Side-chain replacements in a minibinder against a DUF3969 family protein

A single glutamate stood out on the target, a DUF3969 family protein from Chitinivorax sp. B. It lay on an acidic helical face, where three arginines of the starting 77-residue minibinder converged on it. Nothing here was measured: the structures and the effects on binding were all predicted.

Target sequence: MKNEKLYRLERVLLLLSLGLCNGIKAGAIDIEEACAYLYSPLMLRNLKEAGASEELYRLIEMGLELEDTETLIPQNIGRDLEEMIAMAIKILTESSDSAPIRDKWFNPIFDNLLSN

Starting binder sequence: LPAYSPEQLATPEERGRARRDLLALRERILRRIDDREAALAEADGPKTHAGYAEMVERARIHLAAVEEKLRELDRMN

Predicted starting complex, target first:
């Protein structure tokens, strides 16, 4: 049975991926910045160790490949971004759950940031 | 590929660097194919199988592209 914290994290990462993909499409960020936020080898390792879903793992892998696509086949970037967007939406839709969320994802960040 | 434009491939030194970078990328893509084919062989169910099959295909497209760029560099020498 999947940990509730892992489930919540996966949904946050899927939403972040949607934002990053749309940001790249709009020219608001570049691929290097998106990789710094999400699509990194460290993220893949952490997701694997945490037992994250294989679909999310593959989505992050697709994000890591964007730099290679830009280098090798830049005309494919738009298509790849659309596929990543569709995949994230599908995962979010199929994994929807109405269970209460007691702790907000940002609490540990602000707990650390606001402490002395 | 900004690093591989005609202006950036004007000298033998620049072409040598580009070749080394492309070879390193090729090795990374080959490892990626191996890993994805292993995952495909262990896939449980048709949805997971289709997902990894797509990832193998994506990596093979990149392999073909990097090999074509290597051939282009070899023709310049």
């Amino acid at each position: 049975m999947k940990n509730e914290k892992l489930y919540r994290l996966e949904r946050v990462l899927l939403l972040l991926s949607l934002g990053l993909c749309n940001g790249i499409k709009a020219g608001a960020i570049d691929i290097e910045e998106a990789c710094a936020y999400l699509y990194s080898p460290l993220m893949l390792r952490n997701l694997k160790e945490a037992g994250a879903s294989e679909e999310l793992y593959r989505l992050i892998e697709m994000g890591l490949e964007l730099e290679d696509t830009e280098t090798l086949i830049p005309q494919n970037i738009g298509r790849d971004l659309e596929e990543m967007i569709a995949m994230a939406i599908k995962i979010l839709t199929e994994s929807s759950d109405s269970a209460p969320i007691r702790d907000k994802w940002f609490n540990p960040i602000f707990d650390n940031l606001l402490s002395n | 590929l900004p690093a591989y434009s005609p202006e950036q491939l004007a000298t033998p030194e620049e072409r040598g660097r580009a070749r080394r970078d492309l070879l390193a990328l090729r090795e990374r893509i080959l490892r990626r194919i191996d890993d994805r084919e292993a995952a495909l062989a262990e896939a449980d169910g048709p949805k997971t199988h289709a997902g990894y099959a797509e990832m193998v295909e994506r990596a093979r497209i990149h392999l073909a592209a990097v090999e074509e760029k290597l051939r282009e560099l070899d023709r310049m020498n």

Each variant carried one replacement in the binder and was compared with the baseline, meaning the best design up to that point.

1. Ala65 to Leu changed a helix 3 residue that rested against target Ile73. With this replacement, the predicted association deteriorated. The leucine reached both target Leu72 and Ile73, but binder Arg58 lost its contact with target Met62 and came close to the like charge of target Arg79. The extra bulk may have shifted the helix.

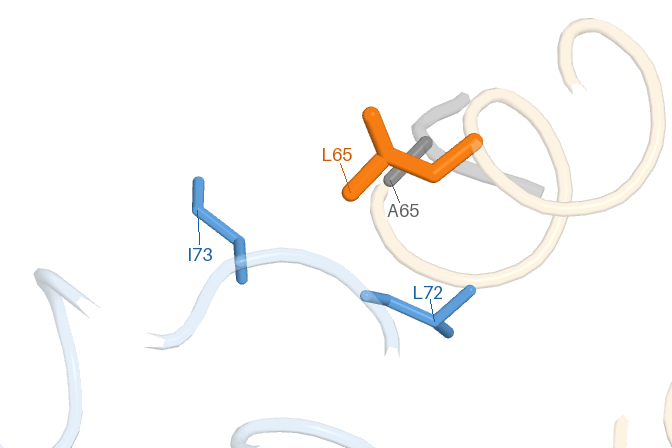
Binder Ala65 to Leu, with the old side chain in gray, the new one in orange, and target Leu72 and Ile73 in blue. Here and below, any dashes link polar atoms that lie close in one sampled model; the description keeps to bonds found in a majority of the models.

2. Arg32 to Tyr, in helix 2, replaced a side chain that lay along target Glu65 and formed salt bridges with it and Asp68. With tyrosine in place, the binder was predicted to underperform the baseline by a wide margin. No reliable pose emerged, probably because a neutral ring could not stand in for a cation shared by two carboxylates.

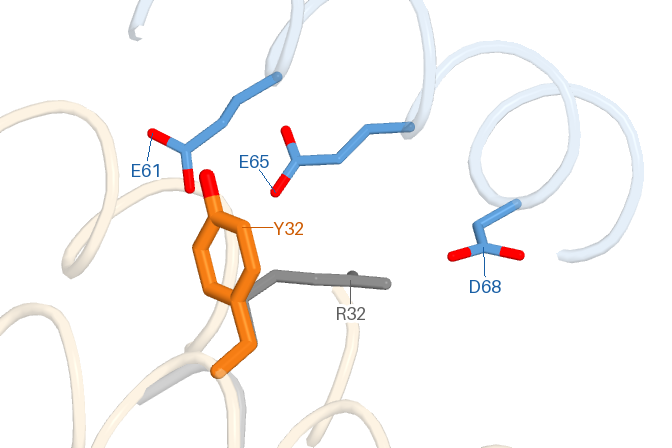
Arg32 to Tyr, overlaid on the baseline pose, with target Glu61, Glu65 and Asp68.

3. Arg36 to Tyr came one turn further along, where the arginine paired with target Glu61 and Glu65. The modelled complex was likely far looser than the baseline. The binder could not be placed with confidence, which suggested that it depended heavily on those salt bridges.

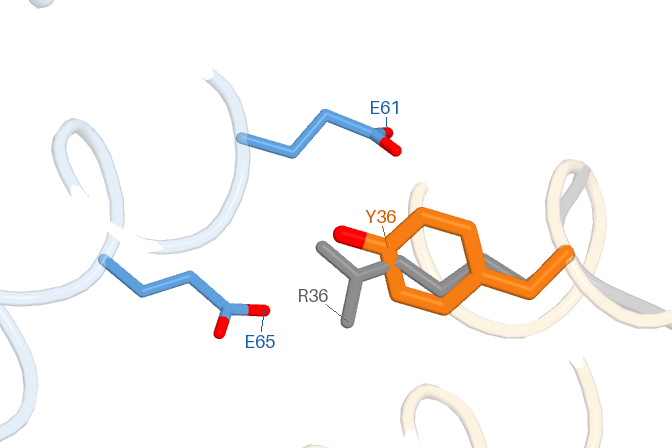
Arg36 to Tyr, overlaid on the baseline pose, with target Glu61 and Glu65.

4. Binder Arg58 to Glu reversed a charge in helix 3, where the arginine lay against target Met62 and paired with Glu65, Asp80 and Glu83. Following this replacement, the complex was computed to be much less stable. Its geometry was uncertain, but a carboxylate facing three acids would presumably have been repelled.

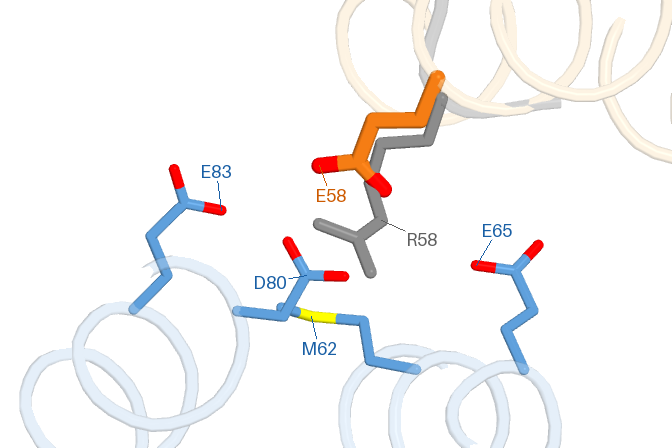
Binder Arg58 to Glu, superimposed on the baseline pose, with target Met62, Glu65, Asp80 and Glu83.

5. Met55 to Tyr altered a helix 3 residue nestled among target Arg58, Glu61 and Met62. With tyrosine there, the predicted association deteriorated sharply. There was no dependable pose to inspect; perhaps the rigid ring did not fit where the flexible methionine had.

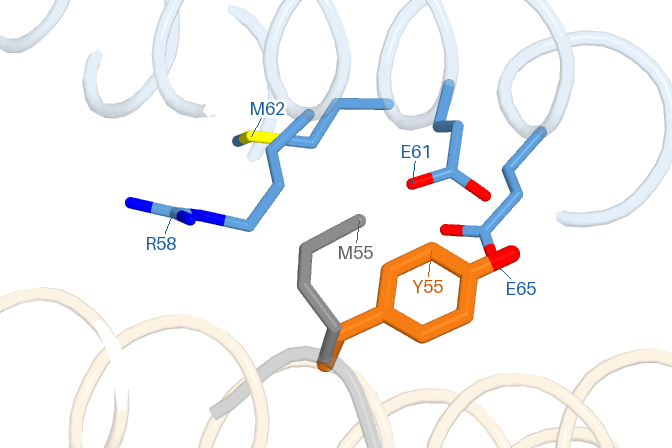
Met55 to Tyr, superimposed on the baseline pose, with target Arg58, Glu61, Met62 and Glu65.

6. Binder Glu54 to His replaced a helix 3 carboxylate that sat near target Glu83. With histidine in place, the binder was predicted to outperform the baseline, and it became the new one. The histidine formed a hydrogen bond to Glu83, so the gain probably came from exchanging a repulsion for a polar contact.

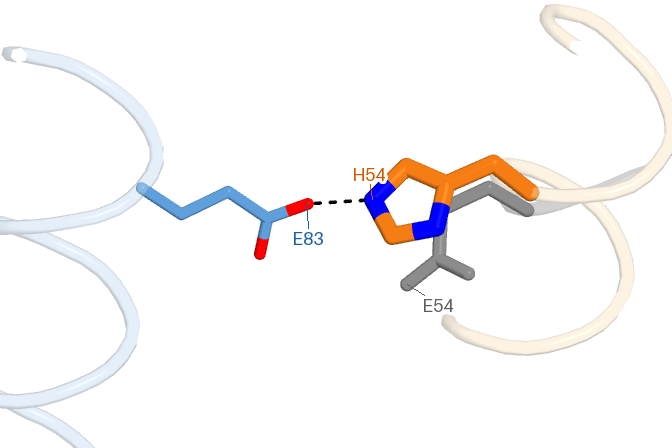
Binder Glu54 to His beside target Glu83.

7. Tyr52 to Arg, also in helix 3, replaced a ring that only grazed target Glu54 and target Arg58. The modelled complex was likely tighter than the baseline, and Arg52 was carried forward with His54. The arginine formed a salt bridge with target Glu54, apparently making use of an acid that the tyrosine had hardly engaged.

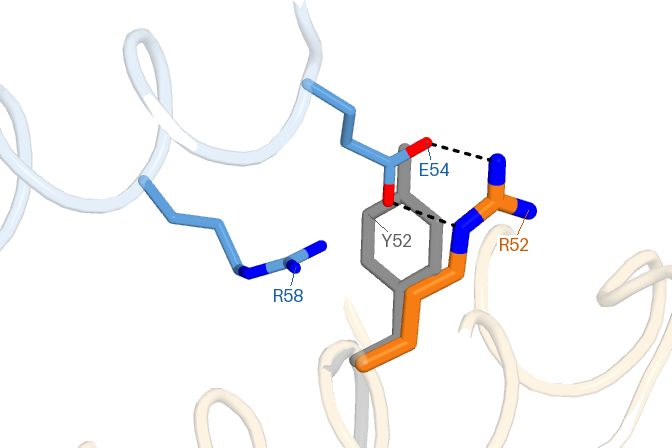
Tyr52 to Arg with the target's Glu54 and Arg58.

8. Arg36 to Tyr was tried again on this baseline, where the arginine still bridged target Glu61 and Glu65. Following the replacement, the complex was predicted to be less stable. This time there was a defined pose, with the ring against both glutamates and a hydrogen bond to Glu65. His54 and Arg52 may have cushioned the loss, but these neutral contacts seemed a poor exchange for two salt bridges.

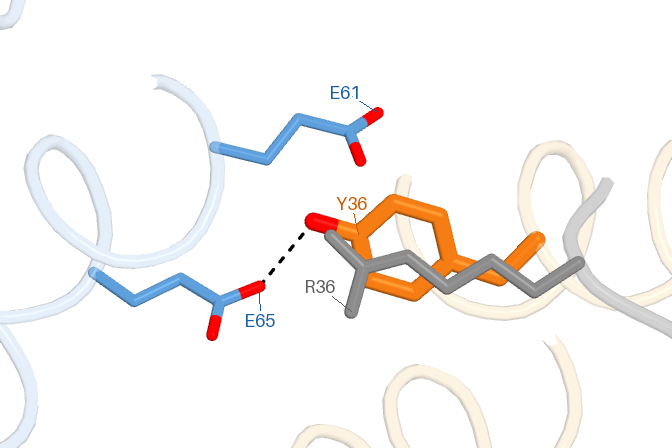
Arg36 to Tyr beside target Glu61 and Glu65.

9. Binder Arg58 to Ala shortened the side chain that touched target Met62 and paired with Glu65, Asp80 and Glu83. With alanine, the computed association deteriorated greatly. No trustworthy pose was found even though no negative charge had been added, implying that the arginine's own contacts mattered.

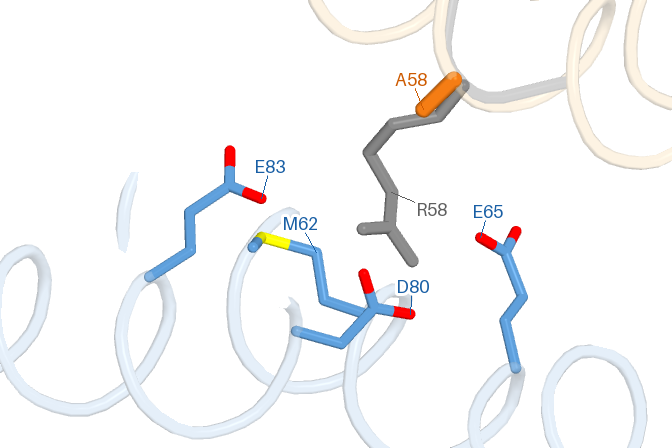
Binder Arg58 to Ala, overlaid on the baseline pose, with target Met62, Glu65, Asp80 and Glu83.

10. His62 to Arg changed a helix 3 residue that sat against target Asp68 and Leu72 and hydrogen-bonded to Thr69. With arginine in place, the binder was predicted to fall short of the baseline. It kept the Thr69 and Leu72 contacts and gained a salt bridge to target Asp80, but left Asp68, while binder Ala65 came away from target Ile73. The longer side chain may have cost more in fit than its charge returned.

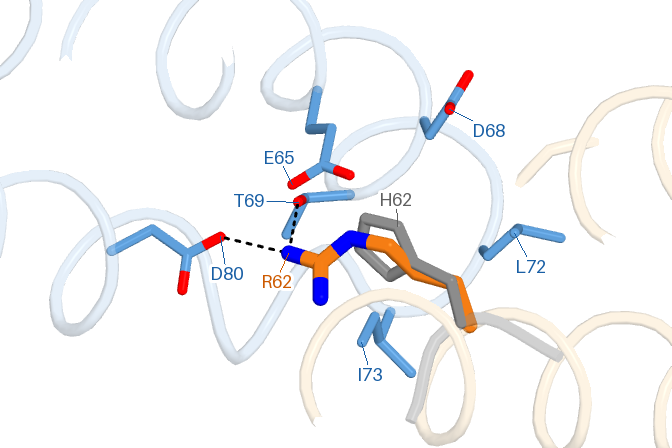
His62 to Arg among target Glu65, Asp68, Thr69, Leu72, Ile73 and Asp80.

11. Val66 to Leu enlarged a helix 3 side chain that leaned on target Leu72. The modelled complex was likely about as tight as the baseline, so valine stayed. Leucine met the same residue, and its additional carbon appeared to add little.

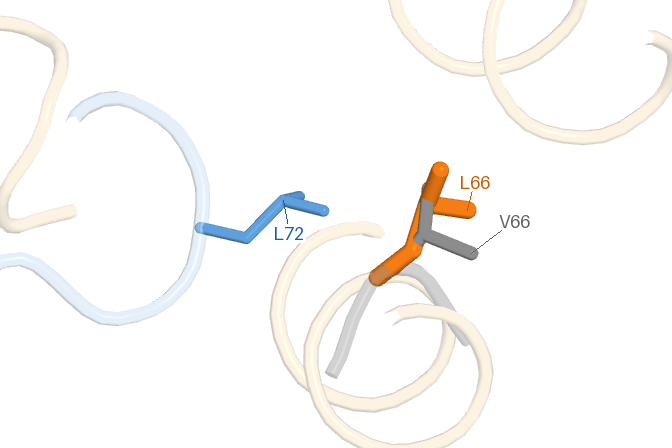
Val66 to Leu beside target Leu72.

12. Lys69 to Asn, further along helix 3, replaced another side chain lying against target Leu72. Following this replacement, the complex was computed to be more stable, and the variant became the baseline. The asparagine hydrogen-bonded to the backbone of Leu72. Binder Pro2 and Ala3 also settled against target Pro74 and Thr71, respectively, while binder His62 lost its contact with Leu72. The short amide probably suited the exposed backbone, although the new N-terminal contacts may have contributed.

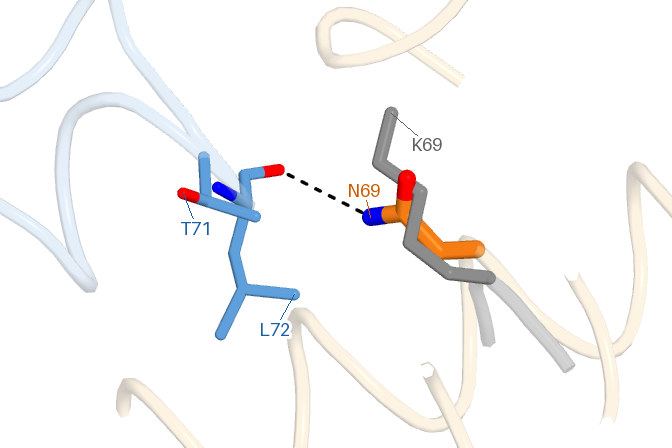
Lys69 to Asn with target Thr71 and Leu72.

13. Binder Arg58 to Gln replaced an arginine that now touched target Met62 and paired with Glu65 and Glu83. With glutamine, the predicted association weakened. The amide only brushed Met62 and Glu65. As with glutamate and alanine, the likely cause was the loss of both reach and positive charge.

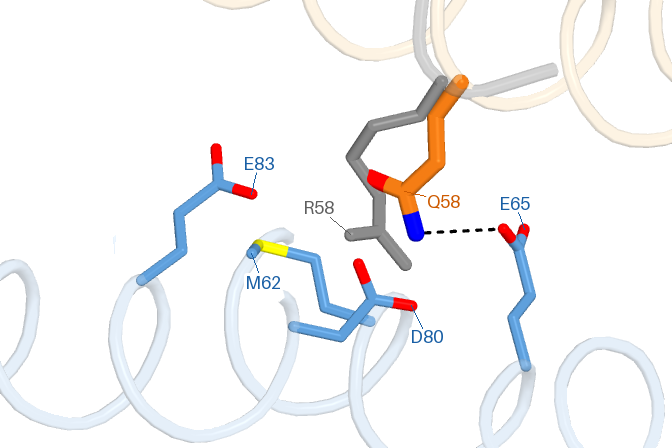
Binder Arg58 to Gln with target Met62, Glu65, Asp80 and Glu83.

14. His62 to Val exchanged the ring that rested on target Asp68 and hydrogen-bonded to Thr69. With valine in place, the binder was predicted to underperform the baseline. Valine scarcely reached target Asp68, Thr69 or Leu72, and binder Lys47 lost a salt bridge to target Glu94. Taken with the arginine variant, this suggested that the position favored a polar side chain of intermediate size.

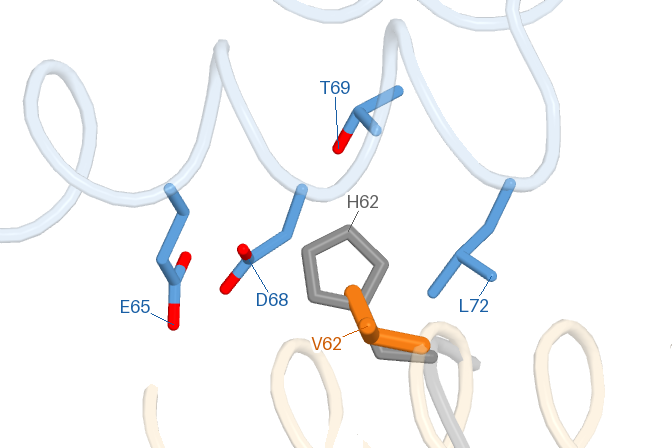
His62 to Val with target Glu65, Asp68, Thr69 and Leu72.

15. Arg28 to Lys, in helix 2, changed a residue that formed a salt bridge with target Asp68. The modelled complex was likely little different from the baseline, and arginine was retained. Lysine made only glancing contact with Asp68, so either that bridge counted for little or a nearby positive charge was enough.

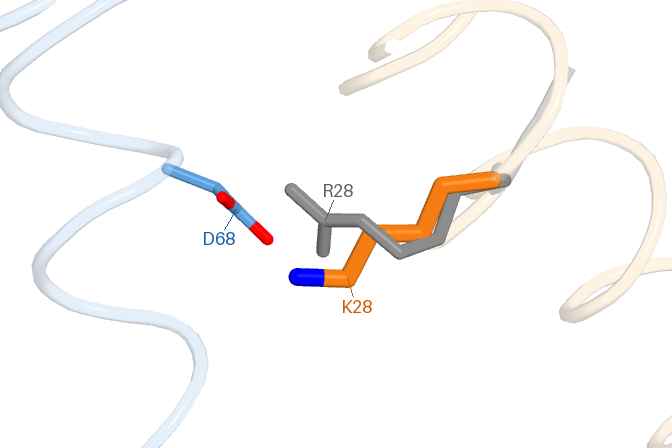
Arg28 to Lys beside target Asp68.

16. Val66 to Gly returned to the helix 3 position that leaned on target Leu72. Following this replacement, the complex was predicted to be far less stable. The binder had no well-defined placement. Since leucine had been tolerated, the likely problem was the missing hydrophobic contact, perhaps compounded by glycine's tendency to loosen a helix.

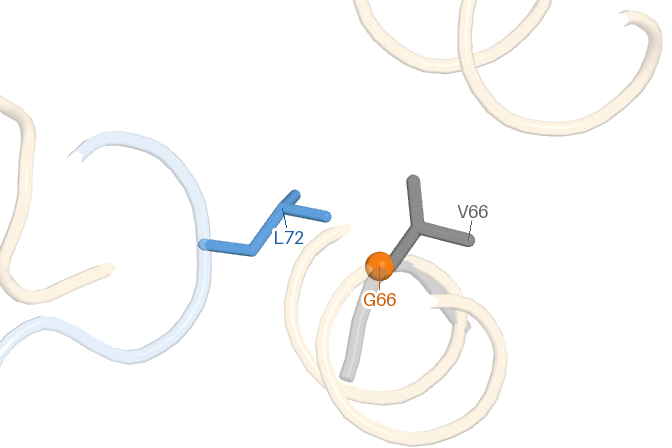
Val66 to Gly, superimposed on the baseline pose, with target Leu72.

17. Lys47 to Arg changed a helix 3 residue that paired with target Glu55 and Glu94 while sitting near target Lys90. With arginine, the predicted association seemed to hold, and lysine stayed. Both salt bridges and the nearby like charge persisted, and binder His62 made added contact with target Thr69. Either cation apparently served.

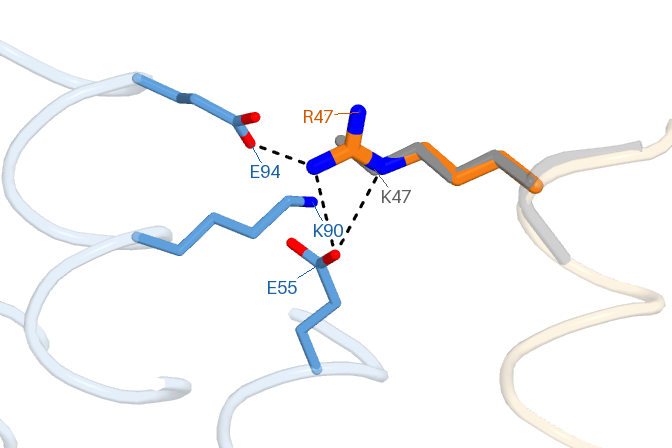
Lys47 to Arg with target Glu55, Lys90 and Glu94.

The best design of the series was variant 12, which combined binder Glu54 to His, Tyr52 to Arg and Lys69 to Asn. It ranked far above the start in predicted binding, and its interface was modelled with confidence.

Final binder sequence: LPAYSPEQLATPEERGRARRDLLALRERILRRIDDREAALAEADGPKTHAGRAHMVERARIHLAAVEENLRELDRMN

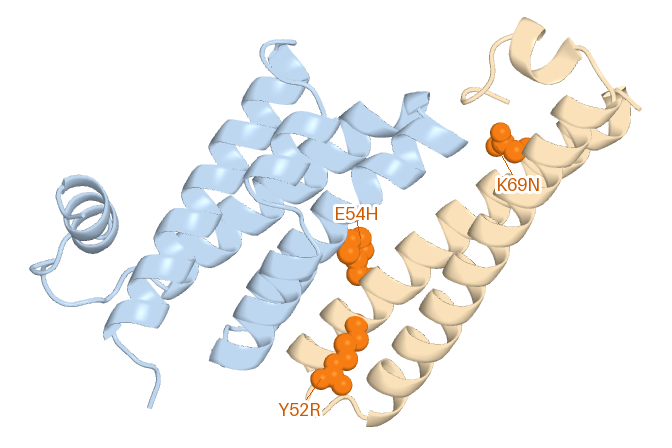
The whole final complex, with the target in pale blue, the binder in pale orange and the side chains that differ from the start as orange spheres.

The predictions favored a binder that met this acidic face with arginines. Binder Arg32, Arg36 and Arg58 carried the center of the interface, sharing target Glu65 and also reaching target Asp68, Glu61 and Glu83, respectively. Around them, the preferred binder residues were arginine at 52, facing target Glu54, and histidine rather than an acid at 54, facing target Glu83. Lysine and arginine did about equally well at binder positions 28 and 47.

Elsewhere the predictions favored a close fit: a flexible methionine at binder position 55 against target Met62, histidine at 62 bonded to target Thr69, and, around target Leu72 and Ile73, a small alanine at 65, an aliphatic side chain at 66 and a backbone-binding asparagine at 69. The changes to avoid in the binder were neutralizing or reversing the central arginines, putting tyrosine at 55 or leucine at 65, exchanging His62 for a longer or a smaller side chain, and removing the side chain at 66.